# Substitutions in a nanobody directed at a DUF4440 protein

The target was a DUF4440 domain-containing protein from Legionellaceae.

Target sequence: MKQEHQRIYELETSLLNPKTRKSITQLKLLIADEFIEYGASGSIYNKNDLLDSLPEEEPRSYRVNDFSVLEVSPEVMLATYKVTVASKSSLRSSLWQYKHNRWQMVFHQGTPCQEE

Starting nanobody, numbered sequentially along the chain: QVQLQESGGGLVQAGGSLRLSCTTSGFTIRNYILSWFRQAPGEEREFVGAITPIRGNTYYADSVKGRFTISRDNAKNTFYLQMNSLKTEDTAVYYCAAIFYIYDGGLGEEDFEYWGQGTQVTVSS

The predicted pose of the binder on its target:
């Protein structure tokens, strides 16, 4: 795995960690100001939505499978993976952009799928 | 401790109106997908409508579009179902439901974590 791909893996999975999700400081470092997330309901969420709500989340265990990184360009990475939480599974995609000497997530979307 | 309680059900004539309330406690409704479902006797529970967190987009089942409206009052931790032009086929037990938006898996019955106990709506001809 390329060094940058391992870095994207570590960044993406850190966002599933309860400690990171409760840290406003870490979230501000990891999420781009222009961040957009599409929910399965058709909802659209932005950075402020995440910052306002994630501290209220009850901690849960996430299980990650099939993690892959595609280099779209030297400064843009696409992460794809399957995650299971609370007996529900989904396929996930995230775009990471290198900007201001760091990687930040600019897009996230989950697609529900059947539990294996 | 999260709780949802419906109120406002009752008997109403066809063509009439009724407003249901779902009072919530133990969470901030602004951050939740909030939904109404209903179940007629002998039927599966069916989706009526939902309001999404933050920006408050609304979604409705085809059978109720144009007649039912979902709204919320974040300060009162309460959301509503306004039912107009009621038909006898709207007779059912109505349930409110909620899930934290991060776990947004869609708008099916299986996608909601918290449920009220239900309130009866009976539409007479």
């Amino acid at each position: 795995m390329k060094q940058e791909h391992q870095r994207i893996y570590e960044l993406e999975t850190s966002l599933l960690n309860p400690k990171t999700r409760k840290s406003i400081t870490q979230l501000k470092l990891l999420i781009a100001d222009e961040f957009i997330e599409y929910g399965a309901s058709g909802s659209i969420y932005n950075k402020n939505d995440l910052l306002d709500s994630l501290p209220e989340e009850e901690p849960r265990s996430y299980r990650v499978n099939d993690f892959s990184v595609l280099e779209v360009s030297p400064e843009v990475m696409l992460a794809t993976y399957k995650v299971t939480v609370a007996s529900k599974s989904s396929l996930r995609s995230s775009l990471w952009q290198y900007k201001h000497n760091r990687w930040q997530m600019v897009f996230h979307q989950g697609t529900p799928c059947q539990e294996e | 401790q999260v709780q949802l309680q419906e109120s406002g059900g009752g008997l109403v004539q066809a063509g009439g109106s009724l407003r249901l309330s779902c009072t919530t406690s133990g969470f901030t409704i602004r951050n939740y997908i909030l939904s109404w479902f209903r179940q007629a006797p002998g039927e599966e529970r069916e989706f009526v409508g939902a309001i999404t967190p933050i920006r408050g987009n609304t979604y409705y089942a085809d059978s109720v579009k144009g007649r039912f409206t979902i709204s919320r009052d974040n300060a009162k931790n309460t959301f509503y179902l306004q039912m107009n032009s009621l038909k006898t086929e709207d007779t059912a037990v109505y349930y409110c439901a909620a899930i934290f938006y991060i776990y947004d898996g869609g708008l099916g019955e299986e996608d909601f974590e918290y449920w009220g106990q239900g309130t009866q709506v009976t539409v007479s001809s």

All structures and binding effects described here were computed rather than measured.

## 1. I54L/D104Y

I54L/D104Y had lower predicted affinity than the starting design, which served as the first template. In the nanobody's CDR2, I54 had rested against target D49. In CDR3, D104 had lain along target G39, A40 and S41, hydrogen bonding to S41 and Y45. A bulky ring may not suit that polar site, but the mutant could not be placed reliably, and neither substitution could be blamed alone.

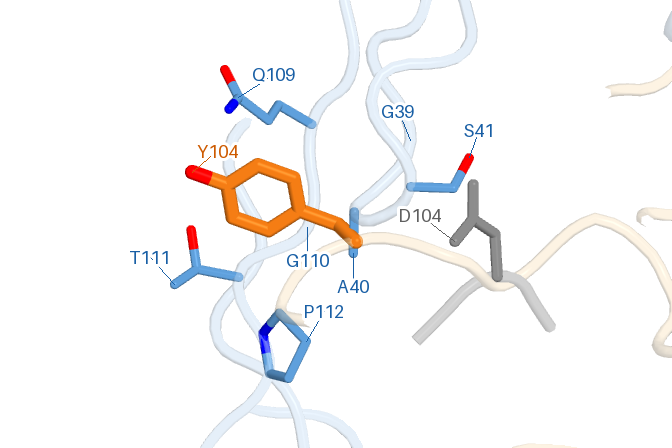
D104Y laid onto the template's pose near target G39, A40 and S41, with the old side chain gray, the new one orange and target residues blue. In every panel, a dashed line is a polar contact in that particular model; some don't hold up in repeat predictions, and the text doesn't count them.

## 2. Y101K

Y101K, in CDR3, was predicted to weaken binding. The tyrosine had contacted target Y45, L50 and S53, with hydrogen bonds to S53 and the backbone of D49 and L50. No dependable pose emerged with lysine, whose slender chain and compact amino group probably could not replace the flat surface of the ring.

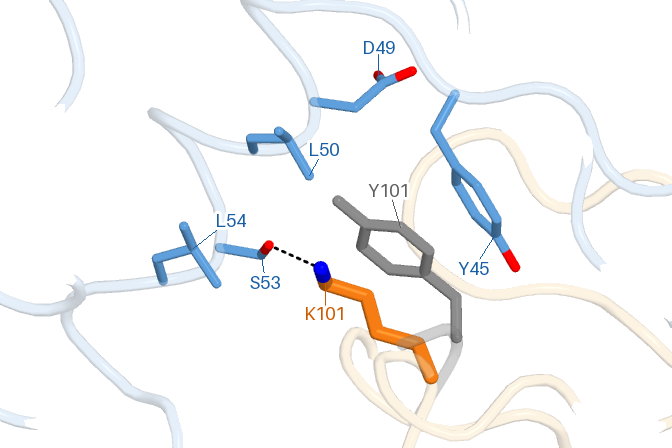
Y101K beside target Y45, D49, L50, S53 and L54.

## 3. N31Y

The CDR1 mutant N31Y was a better predicted binder and became the template. Asparagine had touched target S53 and hydrogen bonded to E56, whereas tyrosine lay across target D52, S53 and E56. Broader coverage of this helix apparently outweighed the loss of both that hydrogen bond and the salt bridge from nanobody R30 to target D52.

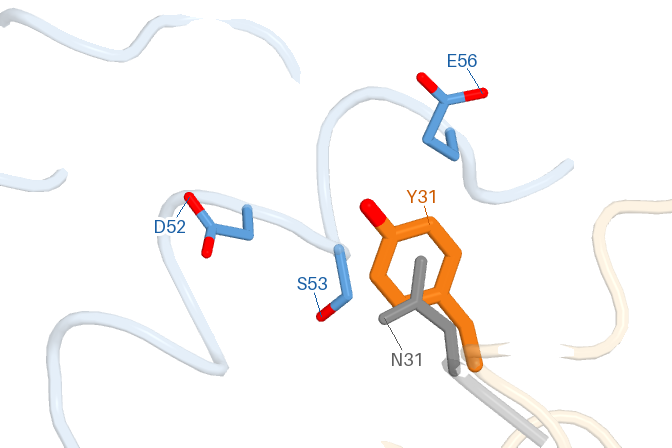
N31Y beside target D52, S53 and E56.

## 4. L107T

Predicted affinity was much lower with L107T. This CDR3 leucine had packed against target S41, in the loop also held by nanobody D104. The shorter, more polar threonine may have sheltered that site less well or altered the shape of CDR3, though the modelled complex was too uncertain to tell.

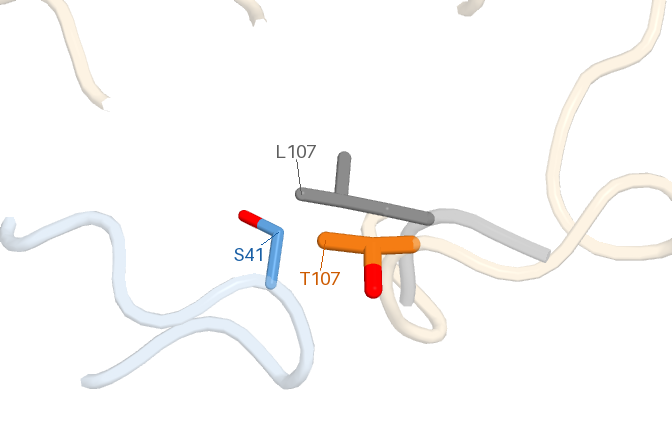
L107T next to target S41.

## 5. F100Y/Y103F

F100Y/Y103F gave a far poorer predicted binder. In the template's CDR3, F100 had contacted target S53 and E57, while Y103 had lain against target E57, R60 and V85 and hydrogen bonded to E57 and Y62. The pair removed a bonding hydroxyl from one ring and added a hydroxyl to the other. Either could have been costly, and there was no trustworthy pose to distinguish them.

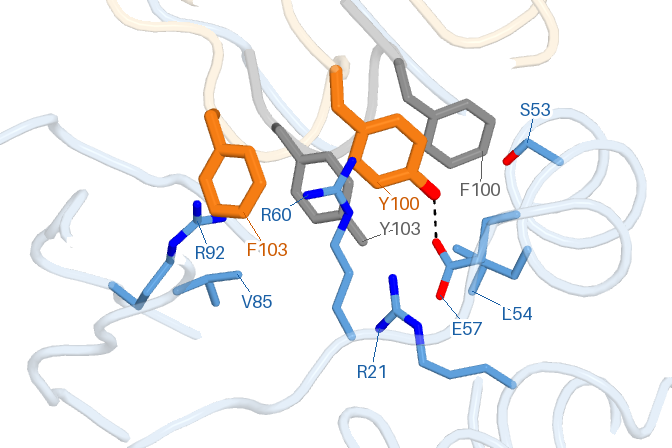
F100Y/Y103F among target residues including S53, E57, R60 and V85.

## 6. T52L/Y101R

T52L/Y101R was predicted to strengthen binding greatly, and both substitutions joined N31Y in the template. In CDR2, leucine packed against target S43, which threonine had only grazed. In CDR3, arginine kept the tyrosine's contact with target Y45 and its hydrogen bond to S53, gave up the bond to the D49 backbone, and formed a salt bridge with E37. Nanobody F100 and I102 also gained contacts with target E56 and E57, respectively, and nanobody Y114 gained a hydrogen bond to target R60.

Arginine's flat guanidinium group can pack like a ring while pairing with a carboxylate, which might explain why it was accommodated where lysine had fared poorly. The gain nevertheless belonged to the pair, since neither substitution was made alone.

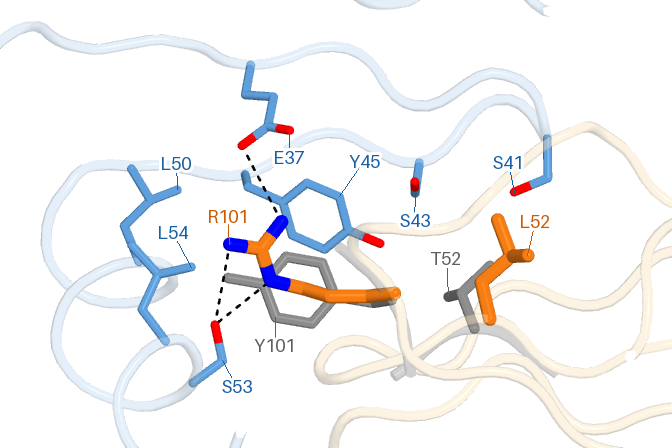
T52L/Y101R with target residues including E37, S43, Y45 and S53.

## 7. L52S/Y59H

Against the new template, L52S/Y59H had much lower predicted affinity. Serine scarcely reached target S43, where leucine had packed, and position 59 of CDR2 remained marginal, only brushing target S41. Nanobody I54 lost its contact with target Y45, and nanobody Y114 its bond to target R60, although nanobody P53 and R101 gained some packing. Loss of the leucine's bulk seemed the likelier cause but was not isolated.

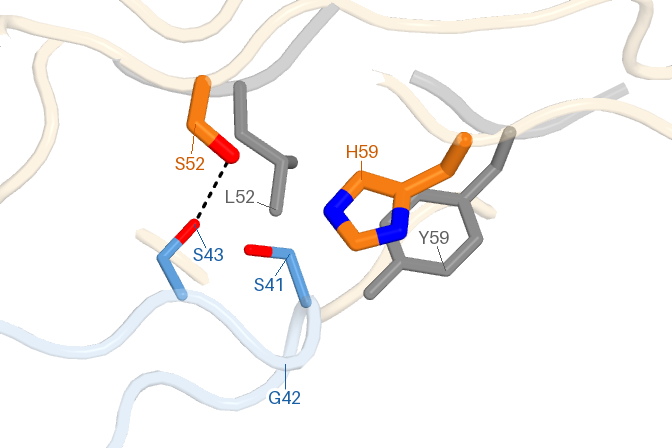
L52S/Y59H beside target S41, G42 and S43.

## 8. D104L

D104L was predicted to weaken binding severely. The aspartate had fitted against target G39, A40 and S41, hydrogen bonding to the backbone of A40 and S41 and to the S41 side chain. Leucine is similar in size but has no side-chain acceptors, which plausibly explained why no convincing complex was obtained.

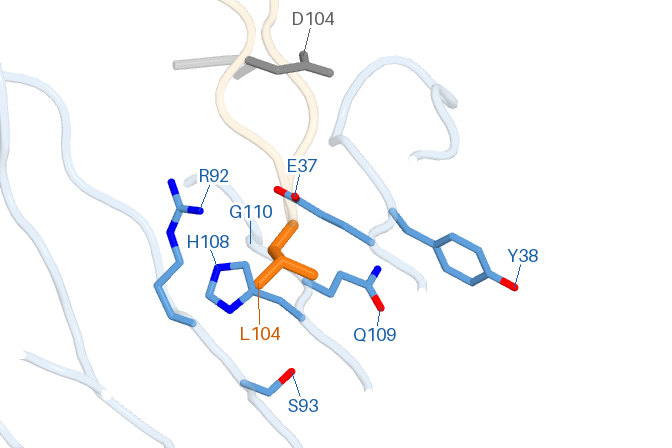
D104L laid onto the template's pose, with target residues including E37, Y38, R92 and H108.

## 9. R55N

R55N made the nanobody a poorer predicted binder. The CDR2 arginine had formed a salt bridge with target D49 and a hydrogen bond to the backbone of I44. Asparagine, shorter and uncharged, held no consistent contact, and new packing of nanobody P53 against target Y45 apparently did not compensate.

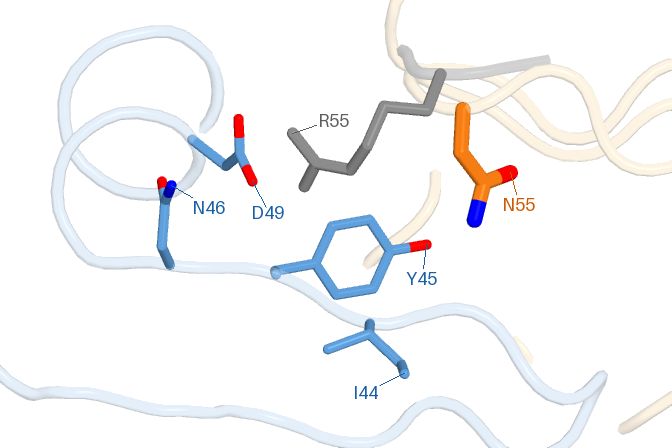
R55N near target I44, Y45, N46 and D49.

## 10. D104T

With D104T, predicted affinity was far lower. The mutant's position on the target was unresolved, so its contacts could not be read. Threonine can form hydrogen bonds, but one hydroxyl on a branched side chain was probably a poor substitute for the carboxylate that had engaged target A40 and S41.

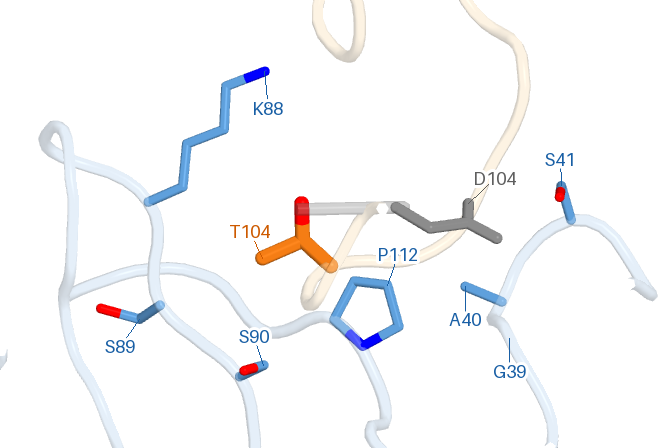
D104T laid onto the template's pose near target G39, A40, S41 and K88.

## 11. Y103M

Y103M was a much poorer predicted binder. Tyrosine had hydrogen bonded to target E57 and packed against E57, R60 and V85. In a shifted pose, methionine instead lay among target F35, L50, L54, M105 and H108, with its backbone bonded to R21 and E37. Nanobody R101 meanwhile lost its salt bridge to target E37 and its contact with Y45. The new hydrophobic packing thus seemed not to repay the disruption of the original arrangement.

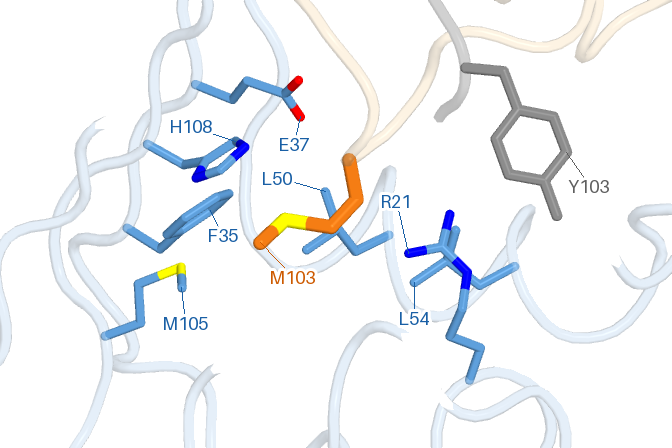
Y103M, with the template laid onto the new pose, among target residues including F35, E37, L50 and L54.

## 12. Y59Q

Y59Q left predicted affinity essentially unchanged and was not carried forward. Tyrosine had only skimmed target S41 and G42, whereas glutamine hydrogen bonded to the S41 backbone. A bond at the edge of an interface may gain little because it replaces bonds to water.

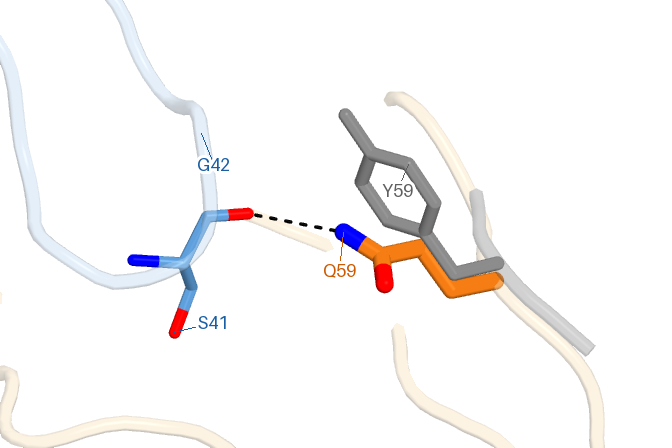
Y59Q beside target S41 and G42.

## 13. D104S/E113W

A large weakening of binding was predicted for D104S/E113W. Serine left the aspartate's site on target G39, A40 and S41 and touched K88 instead. Tryptophan, also in CDR3, lay against target R60 without the glutamate's salt bridge. The nanobody shifted, and despite some new contacts, its L52 lost target S43 and its R55 lost the bonds to target I44 and D49. Removing either acidic side chain could have contributed.

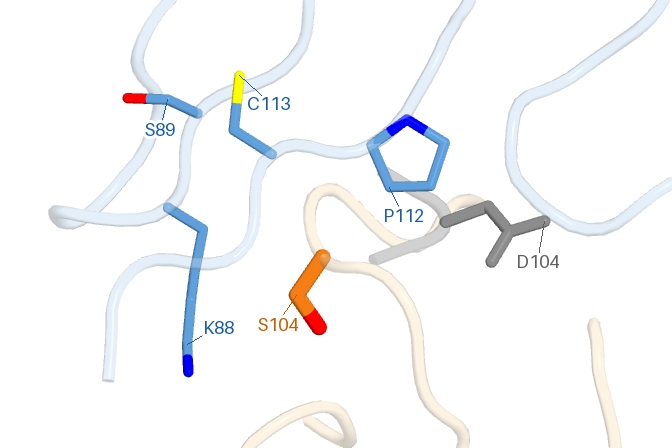
D104S, with the template laid onto the new pose, near target K88, S89, P112 and C113.

## 14. P53V/R55Y

P53V/R55Y had far lower predicted affinity. Nanobody P53 had made only glancing contact with target Y45, while R55 had bonded to target I44 and D49. Tyrosine cannot reproduce a salt bridge, and replacing proline may have loosened CDR2, but without a reliable model of the complex both explanations remained tentative.

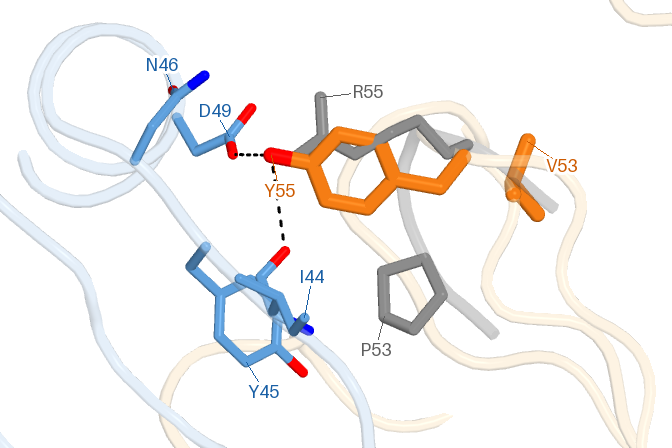
P53V/R55Y near target I44, Y45, N46 and D49.

## 15. L52T/Y103I

L52T/Y103I was predicted to weaken binding sharply. No credible placement was found for this mutant. Threonine at nanobody position 52 had earlier made little contact with target S43, and isoleucine lacked the ring and hydroxyl that Y103 had presented to target E57, R60 and V85. Both substitutions may therefore have removed useful contacts.

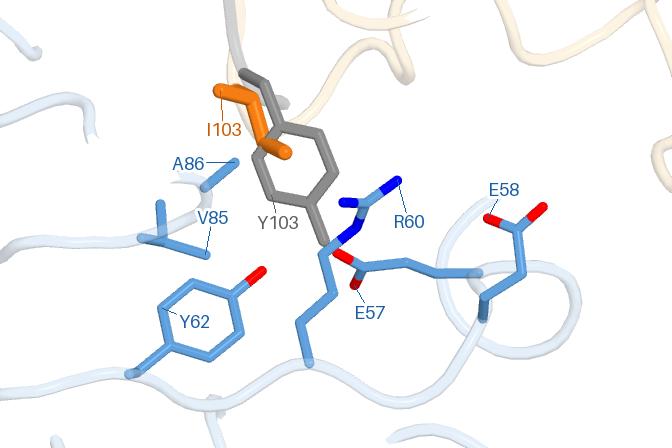
Y103I among target residues including E57, R60, Y62 and V85.

## 16. Y59N/D104N

Y59N/D104N yielded a much poorer predicted binder. Its binding mode was uncertain. Nanobody position 59 had hardly touched target S41 and G42 and had tolerated glutamine, so suspicion fell mainly on D104N. Asparagine keeps the shape of aspartate but loses the charge and exchanges an acceptor for a donor, probably a poorer match for the backbone of target A40 and S41. A contribution from Y59N could not be excluded.

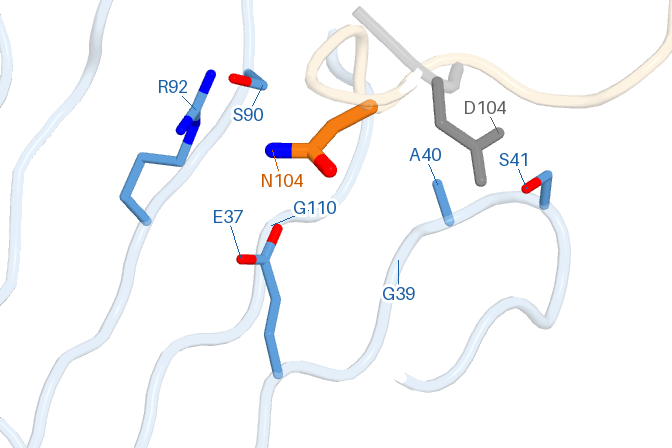
D104N with target residues including G39, A40, S41 and R92.

## 17. I99P

Predicted affinity was much lower for I99P. Isoleucine had only brushed target K88, and proline made no lasting contact, so direct interactions explained little. The pose changed, however: nanobody F100 moved from target E56 and E57 to R60 and A86, and nanobody I54 lost target Y45. Proline's constrained backbone may have reshaped CDR3 from its base.

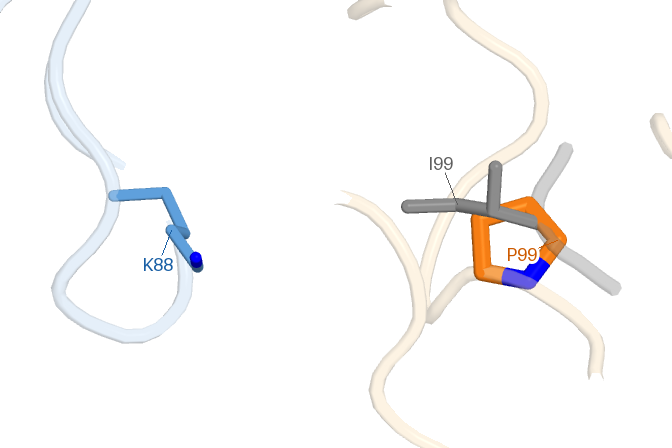
I99P near target K88.

## 18. R55K/D111S

R55K/D111S was a poorer predicted binder than the template. Despite retaining the positive charge, lysine kept neither the salt bridge to target D49 nor the bond to the I44 backbone. In CDR3, S111 bonded through its backbone to target K88, which aspartate had hardly reached, and nanobody P53 and Y103 gained contacts with target Y45 and Y62, respectively. The resemblance to R55N suggested a need for arginine's reach and multiple donors, although the effect of D111S was not separated.

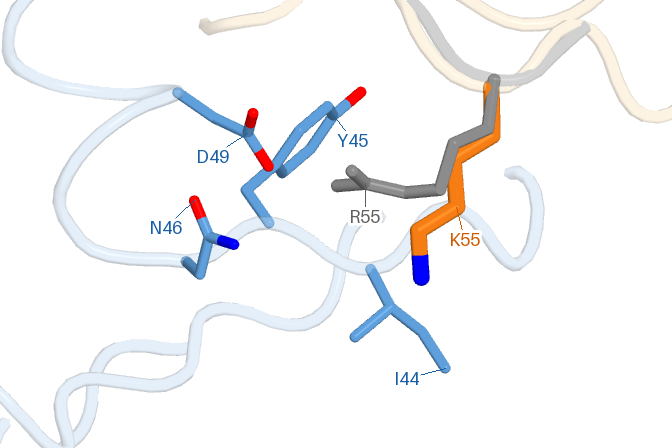
R55K near target I44, Y45, N46 and D49.

## The best design and what the predictions favored

The best design was N31Y/T52L/Y101R. Its predicted affinity was far higher than that of the starting nanobody, and its interface was modelled with moderate confidence.

Final sequence: QVQLQESGGGLVQAGGSLRLSCTTSGFTIRYYILSWFRQAPGEEREFVGAILPIRGNTYYADSVKGRFTISRDNAKNTFYLQMNSLKTEDTAVYYCAAIFRIYDGGLGEEDFEYWGQGTQVTVSS

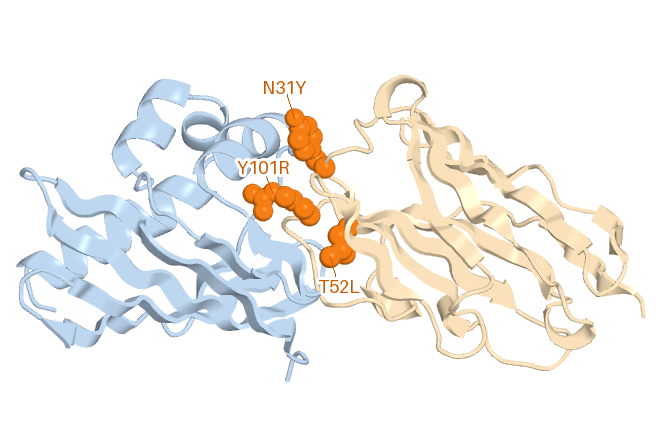
The final complex, with the target pale blue, the nanobody pale orange and the N31Y/T52L/Y101R side chains as orange spheres.

The predictions favored an interface carried largely by CDR3. Aspartate was preferred at nanobody position 104, against the target's G39 to S41 segment, and every mutant that replaced it had lower predicted affinity. Tyrosine was likewise preferred at 103, offering a ring and a hydroxyl to the patch formed by target E57, R60 and V85. Arginine at 101, favored together with leucine at 52, linked target E37, Y45 and S53. Around these, nanobody F100 covered target E56 and E57, nanobody L107 met target S41, and nanobody E113 and Y114 held target R60.

Outside CDR3, the predictions favored a broad aromatic side chain at nanobody position 31 across the target helix, leucine at 52 against target S43, and arginine at 55 between target I44 and D49. Nanobody position 59 accepted glutamine without benefit. The changes to avoid in the nanobody, by these predictions, were removing the carboxylate at 104, replacing Y103 or R55 even with a related side chain, shortening L107 to threonine, and placing proline at 99.